Changes to an antibody Fv against bacterial acyl carrier protein

The target, acyl carrier protein: MFEKIRAIIADKLSVNEDEITMETAFIDDLNADSLDIVELIMALEDELDMEIADEDAEKFVTVGDVVEYIKEHKGE

The starting Fv: VH: QVQLVQSGAEVKKPGASVKVSCKASGYTSTNFFLHWVRQAPGQGLEWMGYIFIGKGIAKYNEKFRGKATMTSDTSASTAYMELSSLRSDDTAVYYCARLPFFLGSQSYWGQGTTVTVSS VL: DIVMTQSPSTLSASVGDRVTITCKASQDISYFVAWYQQKPGKAPKLLISDATNLQSGVPSRFSGSGSGTEFTLTISSLQPDDFATYFCQQYLRYPFTFGQGTKLEIK

Predicted starting complex, target first:
């Protein structure tokens, strides 16, 4: 799960996968802007075949937040 | 109903420090960005930074790095901003606010805390 | 930093007038623009988000338009309650920045 999510993030934000950990912050560490985050969420929804509510997505500060959210809502 | 309630007005001398509080109520979660915005007398609005209350992670406008220190008390749903080494040009109204974000369109503002720095 | 430049700085108008306030961004900010109304001694109030999205409880005479670098706030028929200062704000990228404000005054 983390590996798949990391690959999507690296692709959408044009960063090396090796830079990404569970503690990596989208804004502070990866310099993501609002458009980057919107497009990332859309990519996650498409690649993982799920819906992410706006209220939940606004809480995504770190990569770990995304991983834990998807694990919770995809049922692994 | 979400509310942001700030601490009362402060009058300080140059060189002092001040700590402004912002208590959030009506939220069901402590996981949100709380921004600090200042407005000098007769001036526009200036973004100072944010704190993500649930994690205590802060981001500063570089202009205010070293001047402002943002902290939070998650159990009290309260954010704090401390201004150090006050000068007369730090005189302003300081707001805490939830601002529009990449997907969220809601905005809530505290009533403002007036900080006056005079000798 | 993304600079938001508003025009005009002051606008004199009469009740019933249609008014337009323009905000120009120093770079493409897509639709990540908010408009605020501020009255003396009060915190700003959000009117419009995402360039065009009217907030709940805001009168329908307010509208927003634009994308990219140029944005407008329009009041279709000015009411006495609308005399205030208006600010645009970008939230594409930190640091978030505001326009310098437009003071709307009674003619």
């Amino acid at each position: 799960m983390f590996e798949k999510i990391r690959a999507i993030i690296a692709d959408k934000l044009s960063v090396n996968e090796d830079e990404i950990t569970m503690e990596t912050a989208f804004i502070d560490d990866l310099n993501a802007d609002s458009l980057d985050i919107v497009e990332l969420i859309m990519a996650l929804e498409d690649e993982l075949d799920m819906e992410i509510a706006d209220e939940d997505a606004e809480k995504f500060v770190t990569v770990g937040d995304v991983v834990e959210y998807i694990k919770e809502h995809k049922g692994e | 109903q979400v509310q942001l309630v700030q601490s009362g007005a402060e009058v300080k001398k140059p060189g002092a420090s001040v700590k402004v509080s912002c208590k959030a109520s009506g939220y069901t979660s402590t996981n949100f960005f709380l921004h600090w915005v200042r407005q000098a007398p007769g001036q526009g609005l200036e973004w100072m930074g944010y704190i993500f209350i649930g994690k205590g992670i802060a981001k500063y406008n570089e202009k205010f790095r070293g001047k402002a220190t943002m902290t939070s008390d998650t159990s009290a749903s309260t954010a704090y901003m401390e201004l150090s080494s006050l000068r007369s040009d730090d005189t302003a109204v300081y707001y805490c606010a939830r601002l529009p974000f990449f997907l969220g369109s809601q905005s809530y503002w505290g009533q403002g805390t007036t900080v006056t720095v005079s000798s | 930093d993304i600079v938001m430049t508003q025009s005009p700085s002051t606008l004199s108008a009469s009740v019933g007038d249609r008014v337009t306030i323009t905000c120009k961004a120093s770079q493409d900010i897509s639709y990540f623009v908010a408009w605020y109304q501020q009255k003396p001694g009060k915190a700003p109030k959000l009117l419009i988000s995402d360039a065009t999205n009217l907030q709940s409880g805001v009168p329908s005479r307010f509208s927003g338009s634009g994308s990219g670098t140029e944005f407008t706030l329009t009041i279709s028929s000015l009411q006495p309650d609308d005399f205030a200062t208006y600010f645009c704000q970008q939230y594409l990228r930190y640091p978030f920045t505001f326009g310098q404000g437009t003071k709307l005054e009674i003619k």

The site was mostly helical, with hydrophobic I27, L35, V38 and V61 lying among acidic D28, D33, D54, E58 and D65. Target residues carry no prefix here. H: and L: mark the binder's heavy and light chains, each numbered sequentially. All structures and binding outcomes were computed, and none was checked by experiment. Each design was built on and compared with the template, meaning the best design so far, initially the starting Fv.

1. H:A58→K/H:K59→R brought predicted affinity down. In CDR-H2, H:A58 had grazed D28, while H:K59 had lain against I27 and formed a salt bridge with D28. The variant could not be placed reliably. Extra positive charge near an acid was apparently not enough, though neither change could be blamed alone.

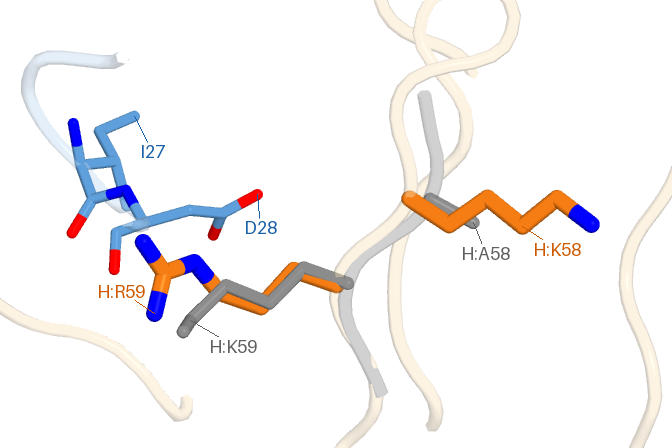
H:A58→K/H:K59→R overlaid on the template's pose near I27 and D28, with old side chains gray, new ones orange and target residues blue. In every panel, a dashed line is a polar contact in that particular model; some don't hold up in repeat predictions, and the text doesn't count them.

2. The H:G54→K variant fell far short of the template in predicted binding. This CDR-H2 glycine had made no lasting target contact, and the variant had no dependable pose, so contacts did not explain the loss. The loop may have needed glycine's backbone freedom.

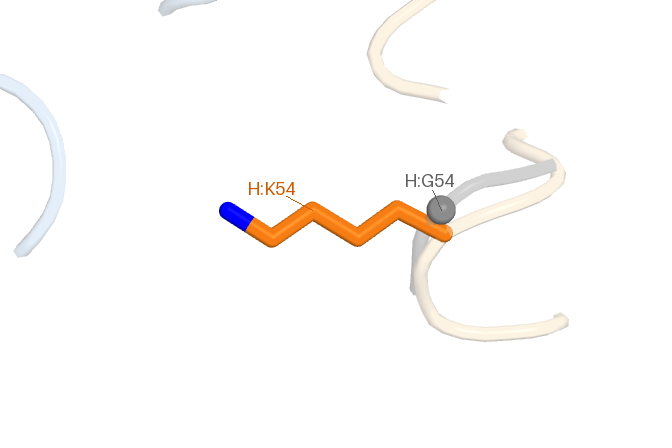
H:G54→K overlaid on the template's pose, with no target residue near enough to draw.

3. For H:K55→I/H:F101→M, modelled binding was far lower. H:K55 had touched V61 and paired with D65, and H:F101 in CDR-H3 had rested on I27 and E58. No clear pose emerged. Losing either the charge or the aromatic ring could have been responsible.

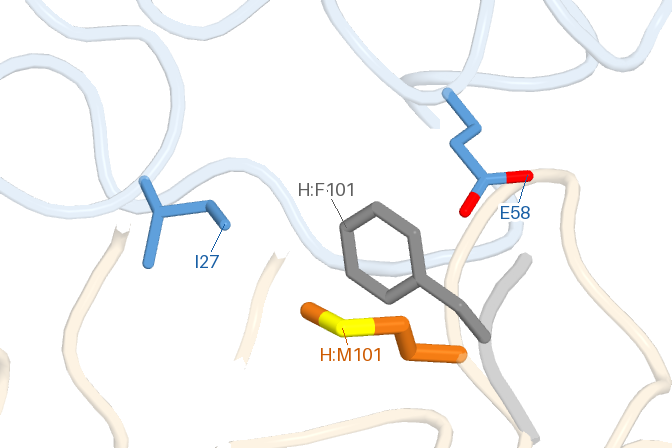
H:F101→M overlaid on the template's pose beside I27 and E58.

4. Following H:F102→Y, the Fv was expected to bind far less tightly. This CDR-H3 phenylalanine had nestled among S34, I37, V38, A57 and E58. Tyrosine adds only a hydroxyl, yet the variant found no convincing placement, suggesting that this partly hydrophobic patch lacked room or a partner for that group.

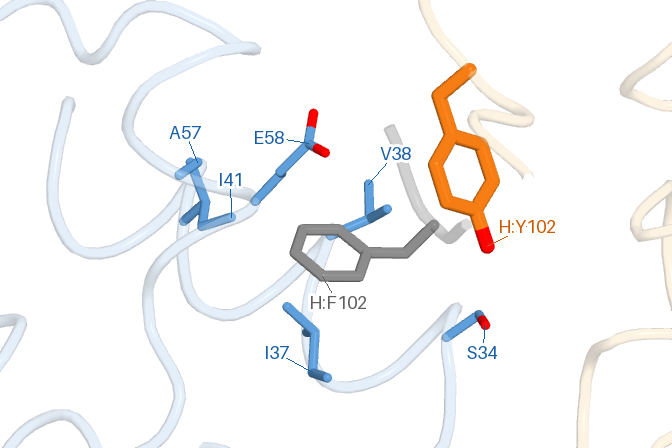
H:F102→Y overlaid on the template's pose among S34, I37, V38, I41, A57 and E58.

5. H:L103→D/L:Y94→D lowered predicted affinity. H:L103 had leaned on D54, and L:Y94 in CDR-L3 on I27. The new contacts were uncertain, but a carboxylate would plausibly be repelled by the first and cover the second poorly.

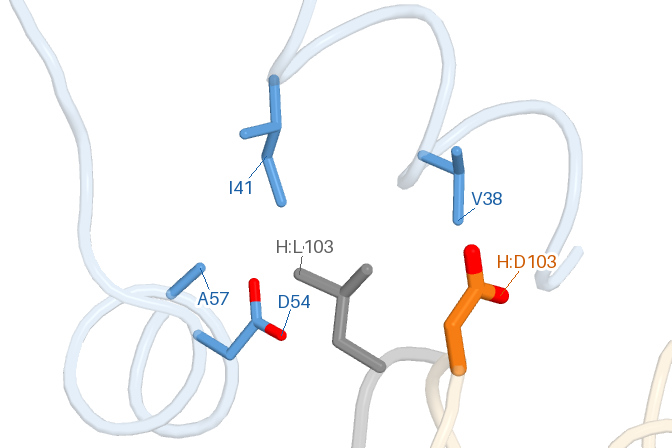
H:L103→D overlaid on the template's pose near V38, I41, D54 and A57.

6. The H:Y50→L/L:R93→N variant underperformed the template by a wide margin in computed binding. H:Y50 in CDR-H2 had only brushed I27 and D28, whereas L:R93 in CDR-L3 had formed a salt bridge with D33. Neutral asparagine cannot keep that bridge, but with two changes and no trustworthy pose, the cause stayed open.

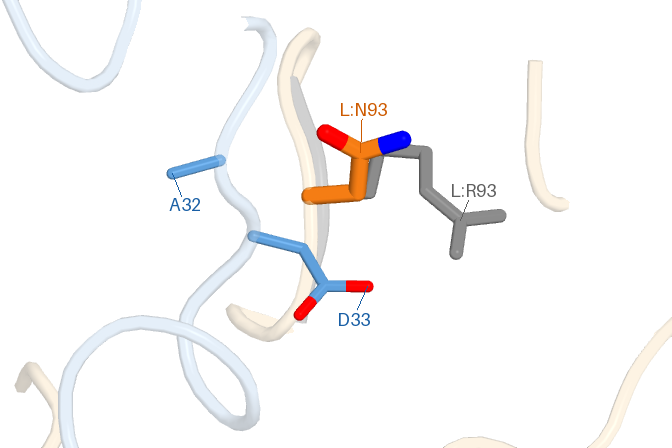
L:R93→N overlaid on the template's pose beside A32 and D33.

7. For L:R93→W, predicted binding was lower. The D33 salt bridge disappeared and the Fv adopted a different pose, with the tryptophan skimming D11, K12 and S14. The charge pair had probably helped fix the binder's orientation.

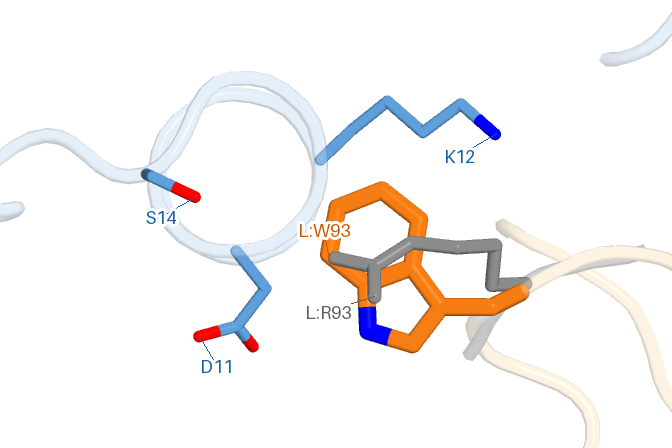
L:R93→W near D11, K12 and S14, with the old binder overlaid on the new pose.

8. Following H:Y50→Q/H:R98→G, the Fv was expected to bind less tightly. H:Y50 had lightly touched I27 and D28, and H:R98 in CDR-H3 had paired with E58. The variant's placement was unresolved. Glycine would remove that pair and might loosen the loop, although its effect was not separated from the glutamine's.

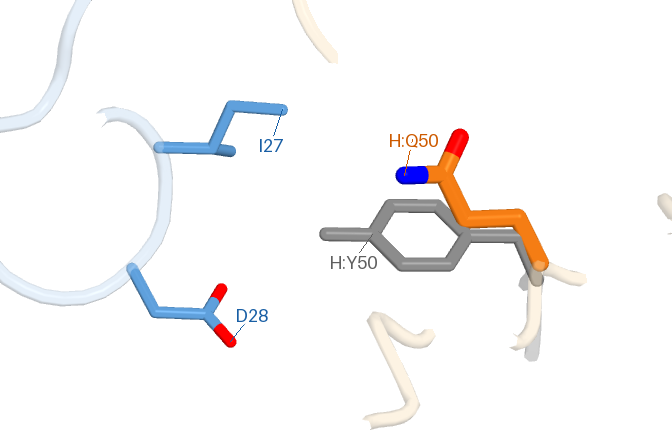
H:Y50→Q beside I27 and D28.

9. H:K59→Y left predicted affinity about flat. Tyrosine kept the lysine's contact with I27 but gave up the D28 salt bridge, while H:F33 in CDR-H1 gained contact with I27. Added hydrophobic packing may have offset the lost charge pair. The change was not kept.

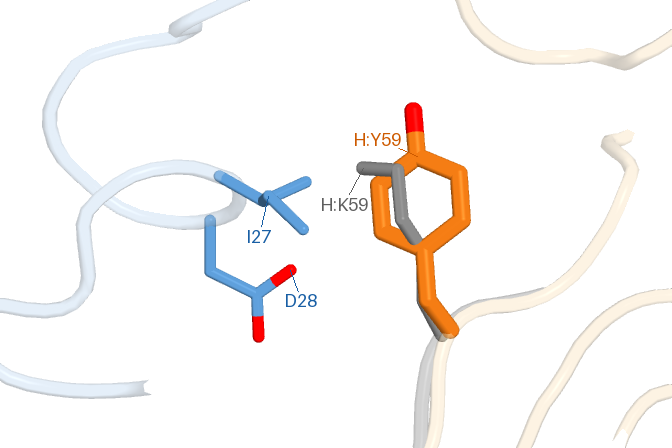
H:K59→Y beside I27 and D28.

10. The H:A58→I variant trailed the template badly in modelled binding. Alanine's glancing contact with D28 hardly accounted for so large a loss, and the variant had no reliable pose. A branched side chain may have disturbed CDR-H2 in this particular template.

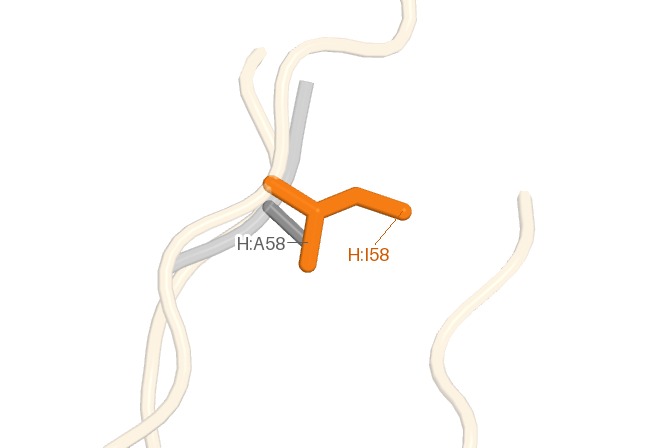
H:A58→I, with no target residue near enough to draw.

11. For L:L92→F, computed binding was far lower. This CDR-L3 leucine had lain against D33 and L35 while its backbone hydrogen-bonded to S34. The variant could not be positioned with confidence. Phenylalanine has the same backbone groups, so I suspect its ring fitted poorly and displaced them.

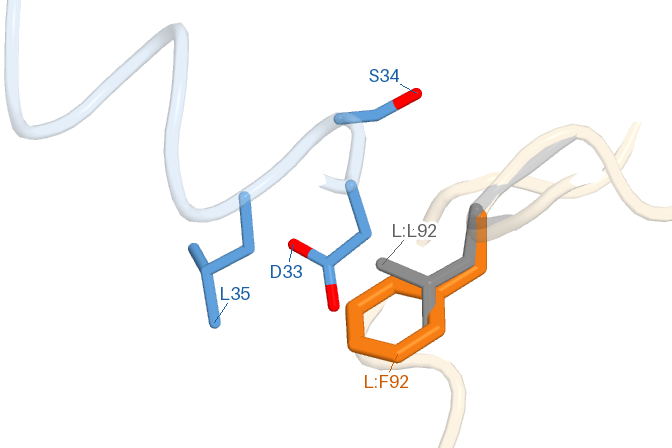
L:L92→F overlaid on the template's pose beside D33, S34 and L35.

12. Following H:F52→Y/H:F102→Y, the Fv was predicted to bind far more weakly. H:F52 in CDR-H2 had covered the target's K59 and V61, and H:F102 the patch around I37 and V38. No settled pose was found. Since H:F102→Y had been damaging alone, this said little about H:F52→Y.

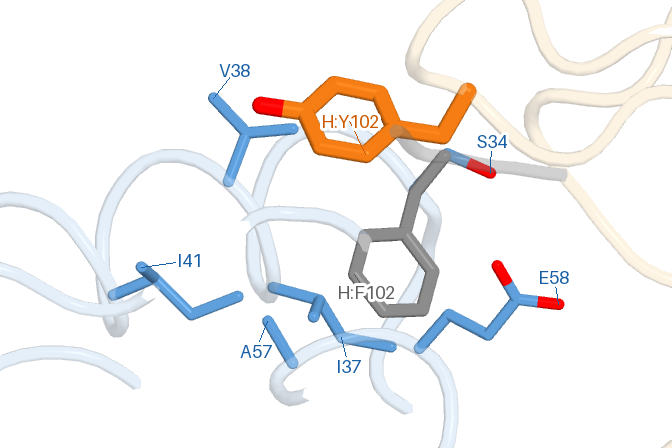
H:F102→Y overlaid on the template's pose near S34, I37, V38, I41, A57 and E58.

13. H:F102→P sent predicted affinity up. Proline kept contact with S34 and I37 but let go of V38, A57 and E58. Meanwhile H:L103 reached I41 and H:F33 reached I27. Unlike tyrosine, proline is compact, lacks a hydroxyl and restricts the backbone, so it may have shaped CDR-H3 to seat its neighbour better. This design became the template.

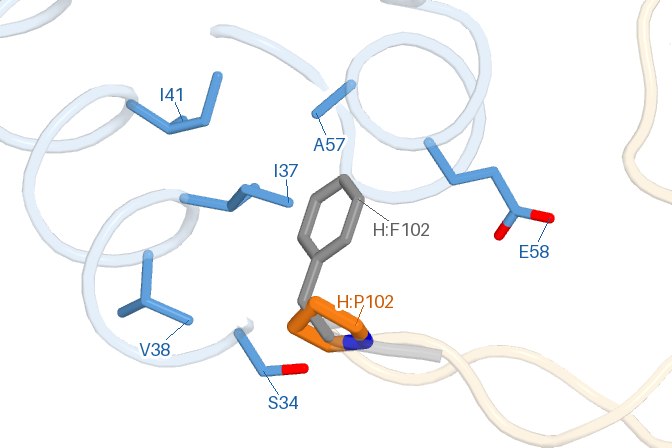
H:F102→P among S34, I37, V38, I41, A57 and E58.

14. The H:N31→S/L:S30→H variant outperformed the new template in predicted binding. In CDR-H1, asparagine had packed against the target's K59, which the shorter serine only grazed. In CDR-L1, serine had lacked a stable contact, whereas histidine reached L35. Covering that leucine was a plausible gain, but neither change was tested alone. Both joined the template.

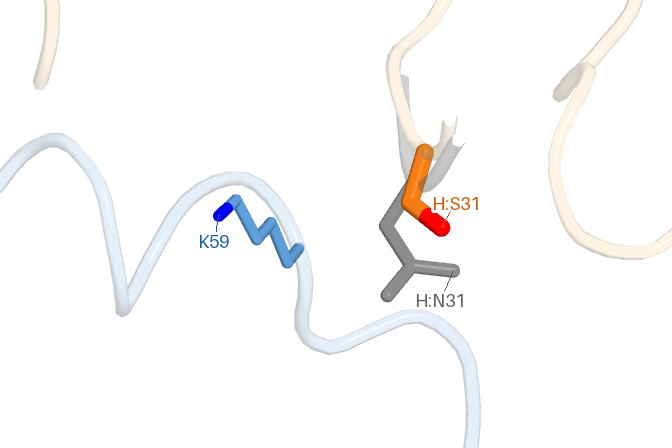
H:N31→S beside the target's K59.

15. For H:A58→I/H:L103→F, modelled binding held roughly steady. Phenylalanine kept leucine's contacts with V38, I41 and D54 and added I37, A57 and E58. H:I58 brushed D28, where alanine had by now made no consistent contact. Elsewhere, H:F101 traded E58 for I27 and I37, and H:K55 lost V61. The larger ring may have offset a cost of the isoleucine, or this template may have tolerated isoleucine better. Neither change was kept.

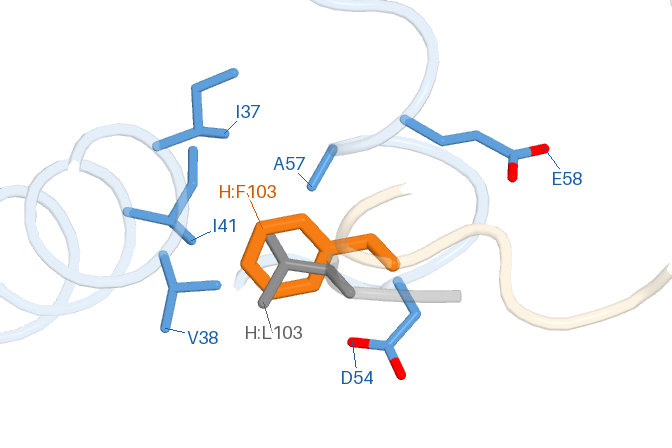
H:L103→F among I37, V38, I41, D54, A57 and E58.

16. Following H:F52→Y, the Fv was expected to bind far less tightly. Phenylalanine had rested on the target's K59 and V61, and the tyrosine variant gave no credible pose. The added hydroxyl probably crowded this contact or was costly to bury against valine and the lysine's aliphatic stem.

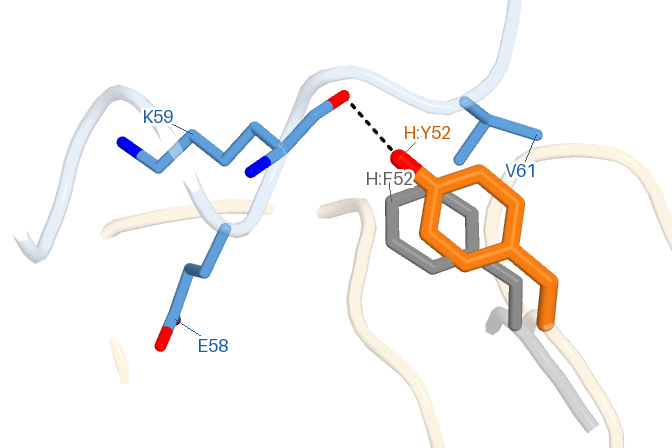
H:F52→Y near the target's E58, K59 and V61.

The best overall was design 14, carrying H:N31→S/H:F102→P/L:S30→H. Its predicted binding was far better than that of the starting Fv, though confidence in the modelled interface was only moderate.

Its sequence: VH: QVQLVQSGAEVKKPGASVKVSCKASGYTSTSFFLHWVRQAPGQGLEWMGYIFIGKGIAKYNEKFRGKATMTSDTSASTAYMELSSLRSDDTAVYYCARLPFPLGSQSYWGQGTTVTVSS VL: DIVMTQSPSTLSASVGDRVTITCKASQDIHYFVAWYQQKPGKAPKLLISDATNLQSGVPSRFSGSGSGTEFTLTISSLQPDDFATYFCQQYLRYPFTFGQGTKLEIK

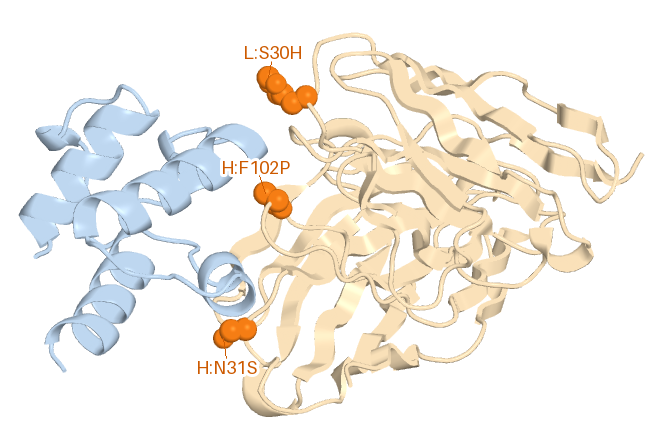
The final complex, with the target pale blue, the binder pale orange and side chains that differ from the start as orange spheres.

Against this target, the predictions favored hydrophobic packing flanked by positive charges. The packing came from H:F33 and H:F52 on V61, H:F33 and L:Y94 on I27, H:F101 against E58, and L:H30 and L:F32 on L35. CDR-H3 did best with compact proline at H:102 beside a hydrophobic residue at H:103 reaching V38 and I41. The backbones of L:Y91 and L:L92 hydrogen-bonded to S34. Basic side chains met the acids: H:K55 with D65, H:R98 with E58, L:R93 with D33 and H:K59 with D28, although tyrosine served about as well at H:59.

The predictions argued against tyrosine at H:52 or H:102, phenylalanine at L:92, lysine in place of H:G54, and giving up L:R93. Larger residues at H:58 brought no gain and were risky. Less directly, since the evidence came from paired changes, they also disfavored removing the charges at H:55 and H:98 or placing acids at H:103 and L:94.